Q: The target is a ChrR-like cupin domain-containing protein from Streptomyces: MAGTEALARIDPVELYPGVTAHVLDWTSPADGSDPLPREAYVRFAPGSGYTEPDHHGDTSEIVVVVDGELQDEAGSYPVGSRIRGAQGSTHTPRSEQGCLLYVYFPQR

The starting binder is a nanobody: EVQLVESGGGLVQPGRSLTLSCAASGFISRFWKVGWYRQAPGKQRELVAAIQGKRIKYADSVKGRFTISRDNAKNSIYLQMNSLRPEDTALYYCAASTLFNPDNIYWGQGTQVTVSS

Predicted structure:
Amino acid sequence: MAGTEALARIDPVELYPGVTAHVLDWTSPADGSDPLPREAYVRFAPGSGYTEPDHHGDTSEIVVVVDGELQDEAGSYPVGSRIRGAQGSTHTPRSEQGCLLYVYFPQR
Amino acid sequence: EVQLVESGGGLVQPGRSLTLSCAASGFISRFWKVGWYRQAPGKQRELVAAIQGKRIKYADSVKGRFTISRDNAKNSIYLQMNSLRPEDTALYYCAASTLFNPDNIYWGQGTQVTVSS
Repeated sequence: MAGTEALARIDPVELYPGVTAHVLDWTSPADGSDPLPREAYVRFAPGSGYTEPDHHGDTSEIVVVVDGELQDEAGSYPVGSRIRGAQGSTHTPRSEQGCLLYVYFPQR
Repeated sequence: EVQLVESGGGLVQPGRSLTLSCAASGFISRFWKVGWYRQAPGKQRELVAAIQGKRIKYADSVKGRFTISRDNAKNSIYLQMNSLRPEDTALYYCAASTLFNPDNIYWGQGTQVTVSS
């Protein structure tokens, strides 16, 4: 019930031209520190991508390709691909045809 | 590589105003959190003001006197400092971090603000 309404209520955040995030869930730190994204959808418009390397500094992330295809330096990732962005790793994702990703941070 | 470069510091008399600017290389809109920190000699670096998404925070000591803003089209972050006091004397740093990697903080080199008679 809440899933569709939650997406409709989430303002997109433009990460790069044509690349937007919709944060679905945030941490709620008891110590008053800033909330961090726990889950998000990321949409790449056709031909869009990060214009600088993405540096995974604080924790690992899991990326699932829900629609379309993602590319980076290591190759191409069609629908159904599950990609682990290890802590400290760097890559420059893009998508020539466009894609939709589900991203979550298992350790947050 | 991301670079943040502060400017606008200087020596001013108490009660005067200064505007600090922070120019970013690359695409500044990717930074979910941007802010200004300061460090006086012998003291710890402290938050002055930050923008996180649509939220703005100020240290209590500067509320009502300082205003943070960002202009994504100009790749710039600003700190308007009014009614300056000697205790505002410090090295002021611009800082930024991205939505998904908030603990990877990019820092500028700092710009000195000195408020003295």

How does it sit?

A: Every structure and outcome here is a model's prediction, with nothing measured. Numbering is sequential along each chain, not an antibody scheme.

In the binder's CDR3, L99 rests against target V13, L15, V23, W26 and P37, and F100 against target P37, A40, V42 and F105. In CDR1, F27 covers target L15 to P17, W32 meets target V13 and W26, and R30 and K33 form salt bridges with target E52 and D34 respectively. Each mutant is compared with the template, the best design so far.

Q: If we swap in S97R, does the binder hold on any differently?

A: Not really; predicted binding is about the same, so the template stays. S97 has no stable contact, while arginine forms a salt bridge with target D34 for no clear benefit.

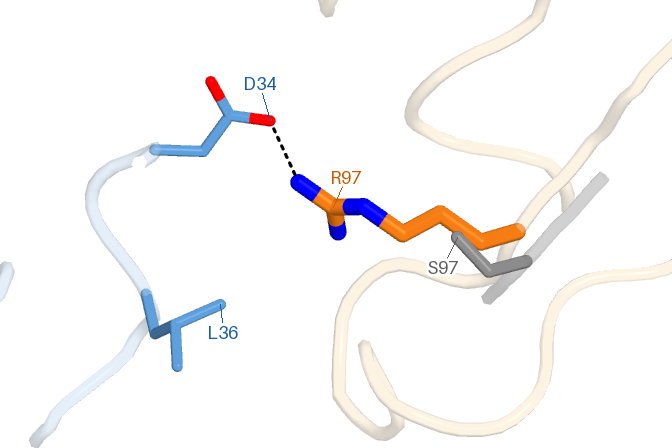
S97R near target D34 and L36, with the old side chain gray, the new one orange and target residues blue. These views use one predicted model apiece and draw its polar contacts as dashes; the discussion ignores those that don't recur across predictions.

Q: Were the binder to carry R55Y, N101L and D103Y, how would it fare?

A: Likely far worse than the template, with no reliable placement on the target. Leucine cannot make N101's hydrogen bonds to target D54 and the H55 backbone, which may matter. But D103, beside target D58, and R55, without steady contacts, change too.

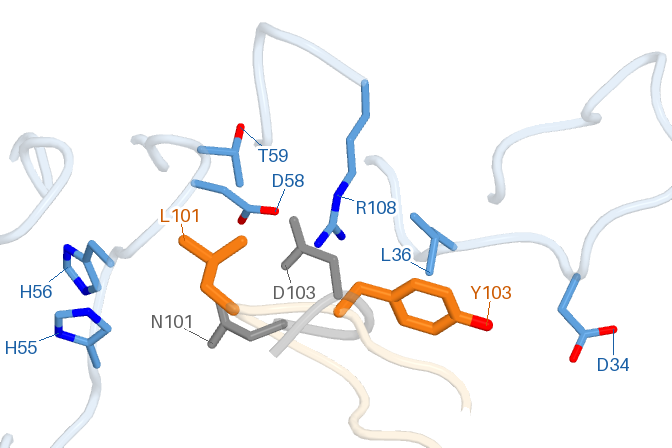
N101L and D103Y near target H55, H56 and D58.

Q: Do N101Y and N104D improve complementarity?

A: Yes, predicted binding improves, and this mutant becomes the template. Y101 lies along target H56, G57, T59 and F105, hydrogen-bonding to E61 and the T59 backbone. Tyrosine's ring and hydroxyl plausibly suit this partly polar patch. Where N104 only grazes target H55, D104 meets target G57 and hydrogen-bonds to the D58 backbone, despite their like charges. Either replacement could contribute.

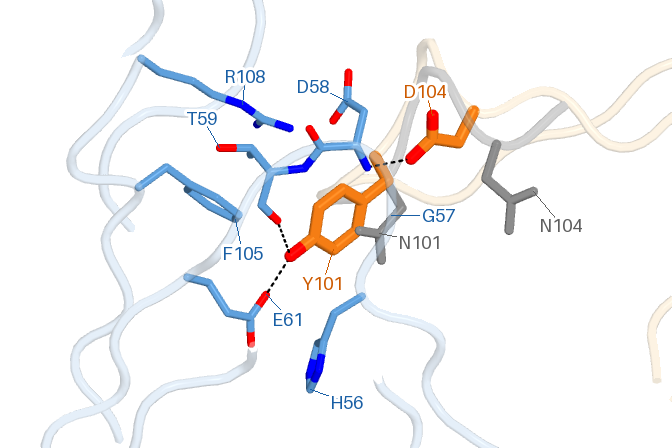
N101Y and N104D near target G57, D58, T59, E61 and F105.

Q: Would S29K, Y101D and D104S make binding worse or better?

A: Worse, by prediction. D101 and S104 merely brush target H55, giving up the template's hydrogen bonds there, and K29 loses serine's faint touch on target E14 and L15. Aspartate at 101 may also be unwelcome near acidic target E61.

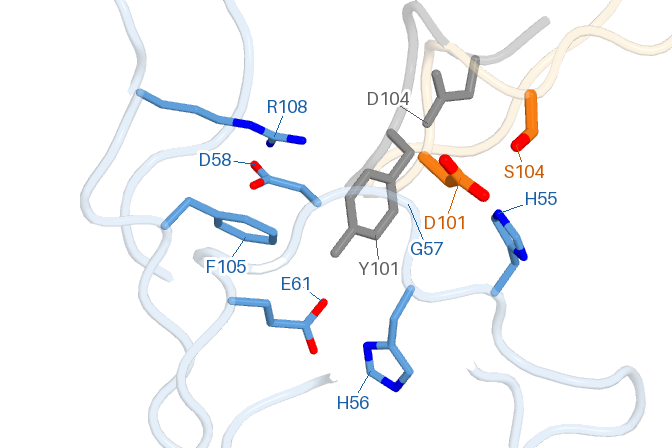
Y101D and D104S near target H55, D58 and E61.

Q: Should F100P go into affinity maturation?

A: No; it is predicted to undermine binding severely, and no dependable pose emerges. Proline removes the ring nestled among target P37, A40, V42 and F105. It also constrains the backbone, possibly disturbing the hydrogen bond to target R108.

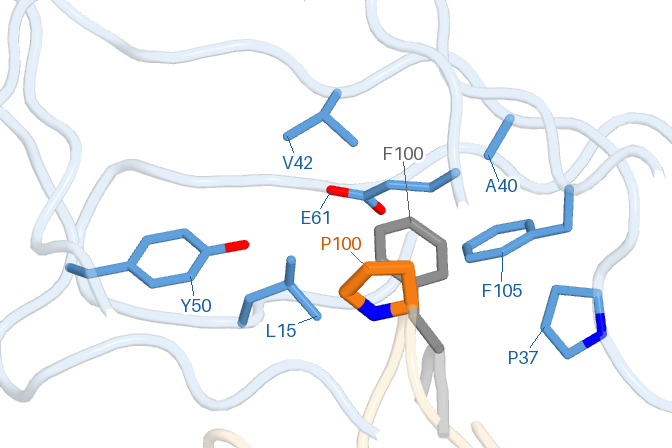
F100P near target P37, A40, V42 and F105.

Q: How does Y101L with D104S stack up against the template?

A: Far behind it in predicted binding. L101 only skims target H55, and S104 has no lasting contact. The hydrogen bonds to target D58, T59 and E61 disappear, and a hydrophobic side chain at 101 apparently cannot compensate.

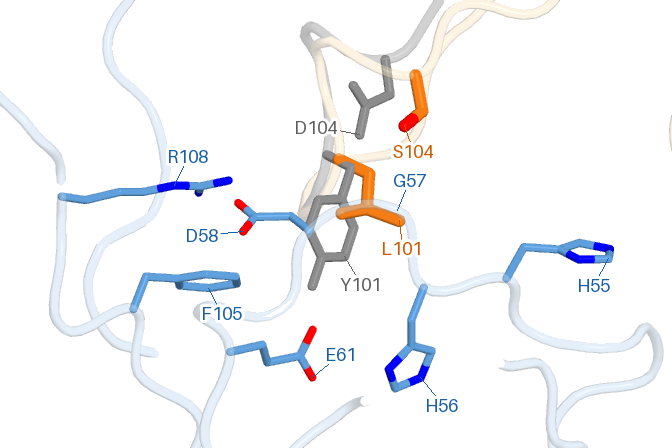
Y101L and D104S near target H55, D58 and E61.

Q: If we swap in S29G and Y101K, does the hold change?

A: Yes, the modelled hold weakens. K101 forms salt bridges with target D54 and E61 but gives up tyrosine's fit against target H56, G57, T59 and F105. Matching charge seems a poor substitute for that fit, although G29, still marginal at the interface, could loosen CDR1.

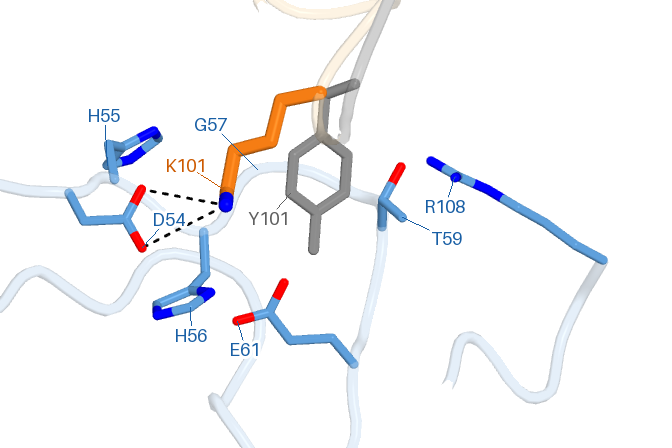
Y101K near target D54, H55 and E61.

Q: How would a binder carrying P102L fare?

A: Likely on par with the template, which stays. Proline rests on target L36 and P37, whereas leucine lightly touches target W26, P35 and L36. Proline's closer contact appears dispensable.

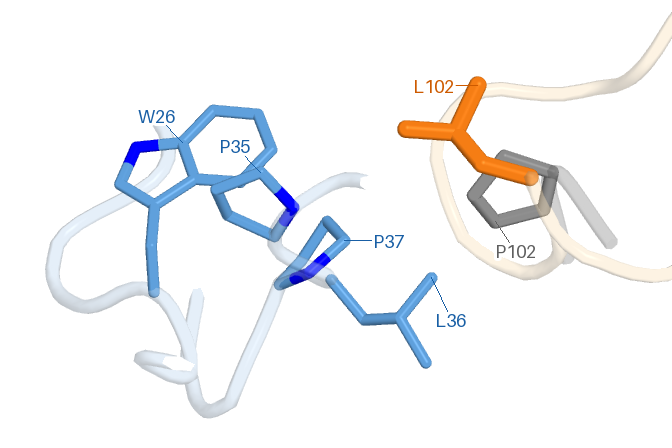
P102L near target W26, P35, L36 and P37.

Q: Do P102F and D104R improve the fit?

A: No, predicted binding worsens. F102 keeps target L36 and trades P37 for D34. R104 lies against target H55, without aspartate's hydrogen bond to the D58 backbone. Binder Y101 also loses its bond to the target T59 backbone, suggesting the larger side chains shift the loop.

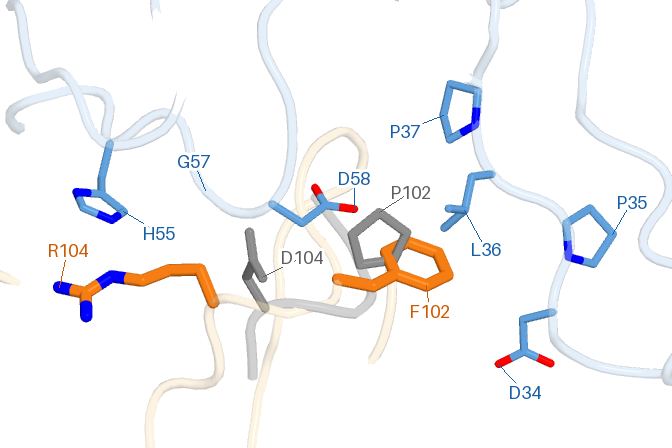
P102F and D104R near target D34, L36, H55 and D58.

Q: Hypothetically, would L99Y make binding worse or better?

A: Worse, the model predicts. Tyrosine keeps target V13, L15 and V23 and reaches A21, but loses P37, while binder W32 leaves target V13. This hydrophobic patch may have little tolerance for a bigger, hydroxyl-bearing ring.

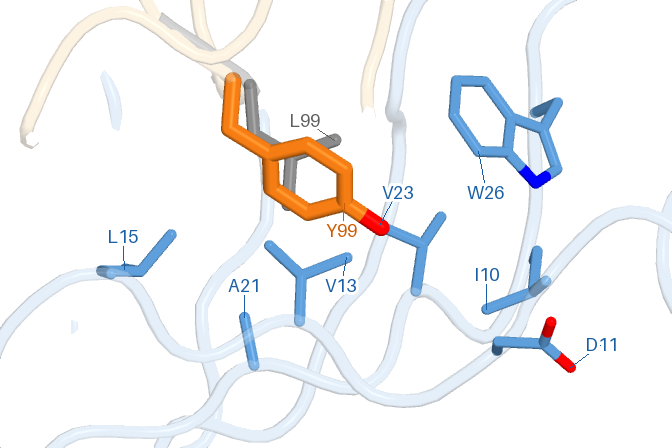
L99Y near target V13, L15, A21 and V23.

Q: Should W32H, Q52R and S97R go into affinity maturation?

A: Yes; together they are predicted to boost binding, and this mutant becomes the template. Q52 hardly reaches target D34, but R52 forms a salt bridge with it. The smaller H32 keeps target W26 and releases V13, and binder F27 and S29 engage target E14. R97, like the serine it replaces, has no steady partner here. The new charge pairing is a plausible cause, but no replacement can take sole credit.

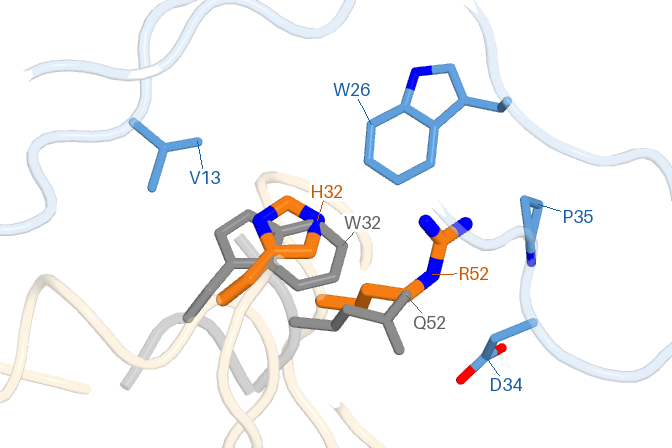
W32H and Q52R near target V13, W26 and D34.

Q: How does F100V compare with the template?

A: Far behind it in computed binding. Valine retains target F105 and the backbone hydrogen bond to R108, but loses target A21, P37, A40 and V42. Binder S29, H32 and L99 shed contacts too. The pocket seems to need phenylalanine's reach as well as its hydrophobicity.

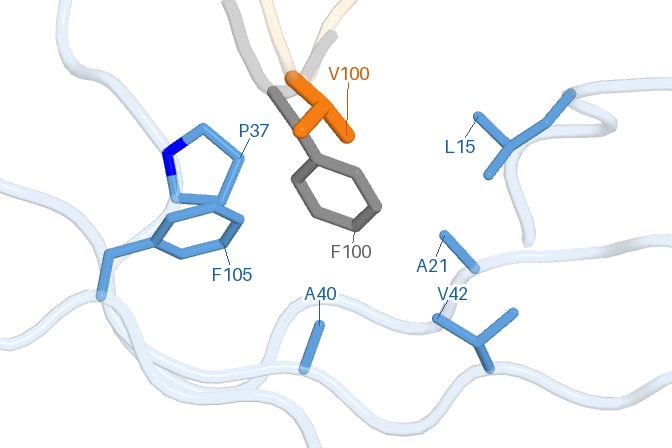
F100V near target A21, P37, A40, V42 and F105.

Q: With F100H and P102L swapped in, does it hold on differently?

A: Yes, its predicted hold is far weaker, and its placement is uncertain. P102L alone is neutral on an earlier template, so suspicion falls on histidine, whose smaller, polar ring probably suits F100's hydrophobic pocket poorly.

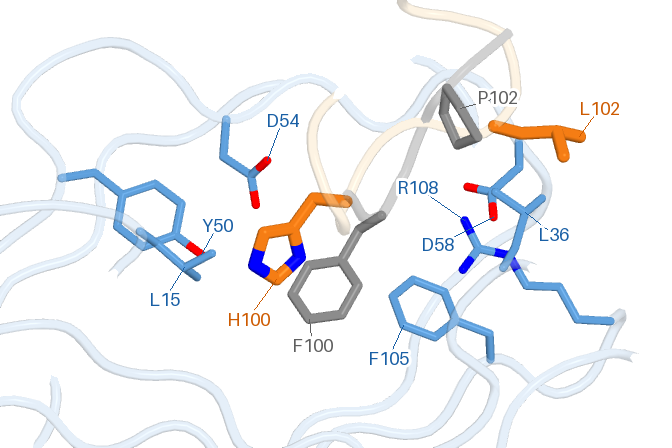
F100H and P102L near target L15, L36 and F105.

Q: Were it to carry S29Y, F100I and Y101F, how would it fare?

A: Likely far worse than the template, with no trustworthy pose to explain why. The mutant lacks F100's ring, the Y101 hydroxyl that can bond to target E61, and the serine that bonds to the target E14 backbone. Any of these losses could matter.

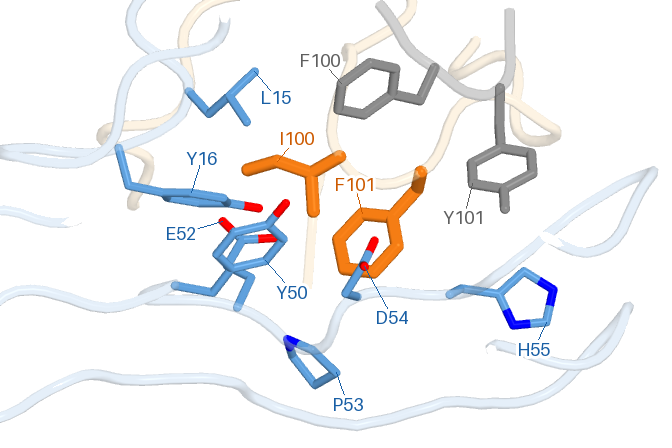
F100I and Y101F, laid onto the earlier design's pose, near target L15, Y16, D54 and H55.

Q: Do R30Y and F100I improve complementarity?

A: No, predicted binding worsens greatly, and the model finds no convincing arrangement. Tyrosine cannot reproduce R30's salt bridge to target E52, and branched isoleucine may fill F100's pocket poorly, as valine does. The effects cannot be separated.

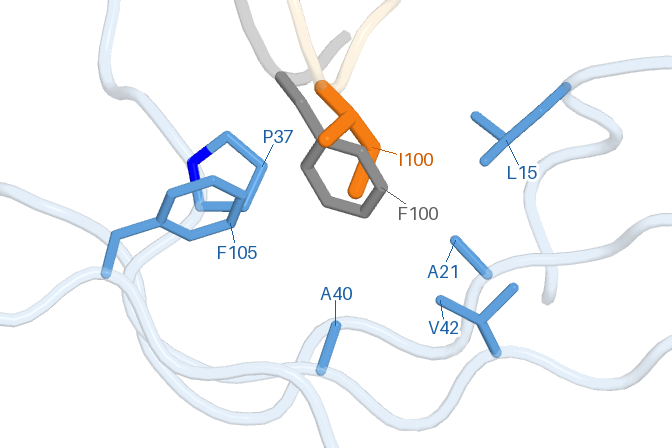
F100I near target A21, P37, A40, V42 and F105.

Q: Would T98G make binding worse or better?

A: Better, by prediction, and this mutant becomes the template. Neither threonine nor glycine has a steady target contact, so the effect looks indirect. Binder R97 gains a salt bridge to target D34, binder K33 settles against that same aspartate, and Y101 shifts from target T59 to D58. Binder D103 also escapes the like charge of target D58. Glycine's flexibility may let CDR3 seat more comfortably.

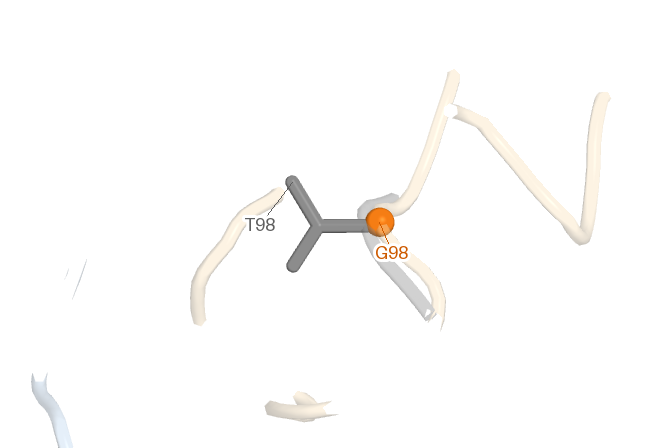
T98G, with no target residue close enough to be drawn.

Q: Which design is best overall?

A: The one carrying W32H, Q52R, S97R, T98G, N101Y and N104D. It is predicted to bind far better than the start, with a confidently modelled interface. Its sequence is: EVQLVESGGGLVQPGRSLTLSCAASGFISRFHKVGWYRQAPGKQRELVAAIRGKRIKYADSVKGRFTISRDNAKNSIYLQMNSLRPEDTALYYCAARGLFYPDDIYWGQGTQVTVSS

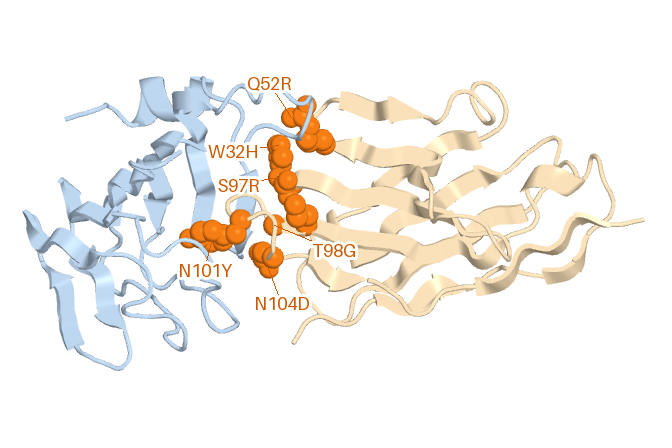
The final complex, with the target pale blue, the binder pale orange and side chains that differ from the start as orange spheres.

Q: What does this target want from a binder?

A: The predictions favor a closely fitted hydrophobic center: leucine at 99 against target V13, L15, V23 and W26, and phenylalanine at 100 among target A21, P37, A40, V42 and F105. Beside it, they favor tyrosine at 101, combining ring contact with a hydrogen bond to target E61.

Around that center, the favored design answers target acids with positive charge: K33, R52 and R97 at target D34, and R30 at target E52. Aromatic F27 covers target E14 to P17, glycine at 98 seems to help indirectly, and 102 tolerates leucine. D104 is retained, though its own contribution is never isolated.

The predictions argue against a smaller or polar residue at 100, tyrosine at 99, and combinations that remove Y101 or enlarge 102 and 104 together. An added salt bridge does not by itself ensure better predicted binding, especially when it displaces a side chain that already fits.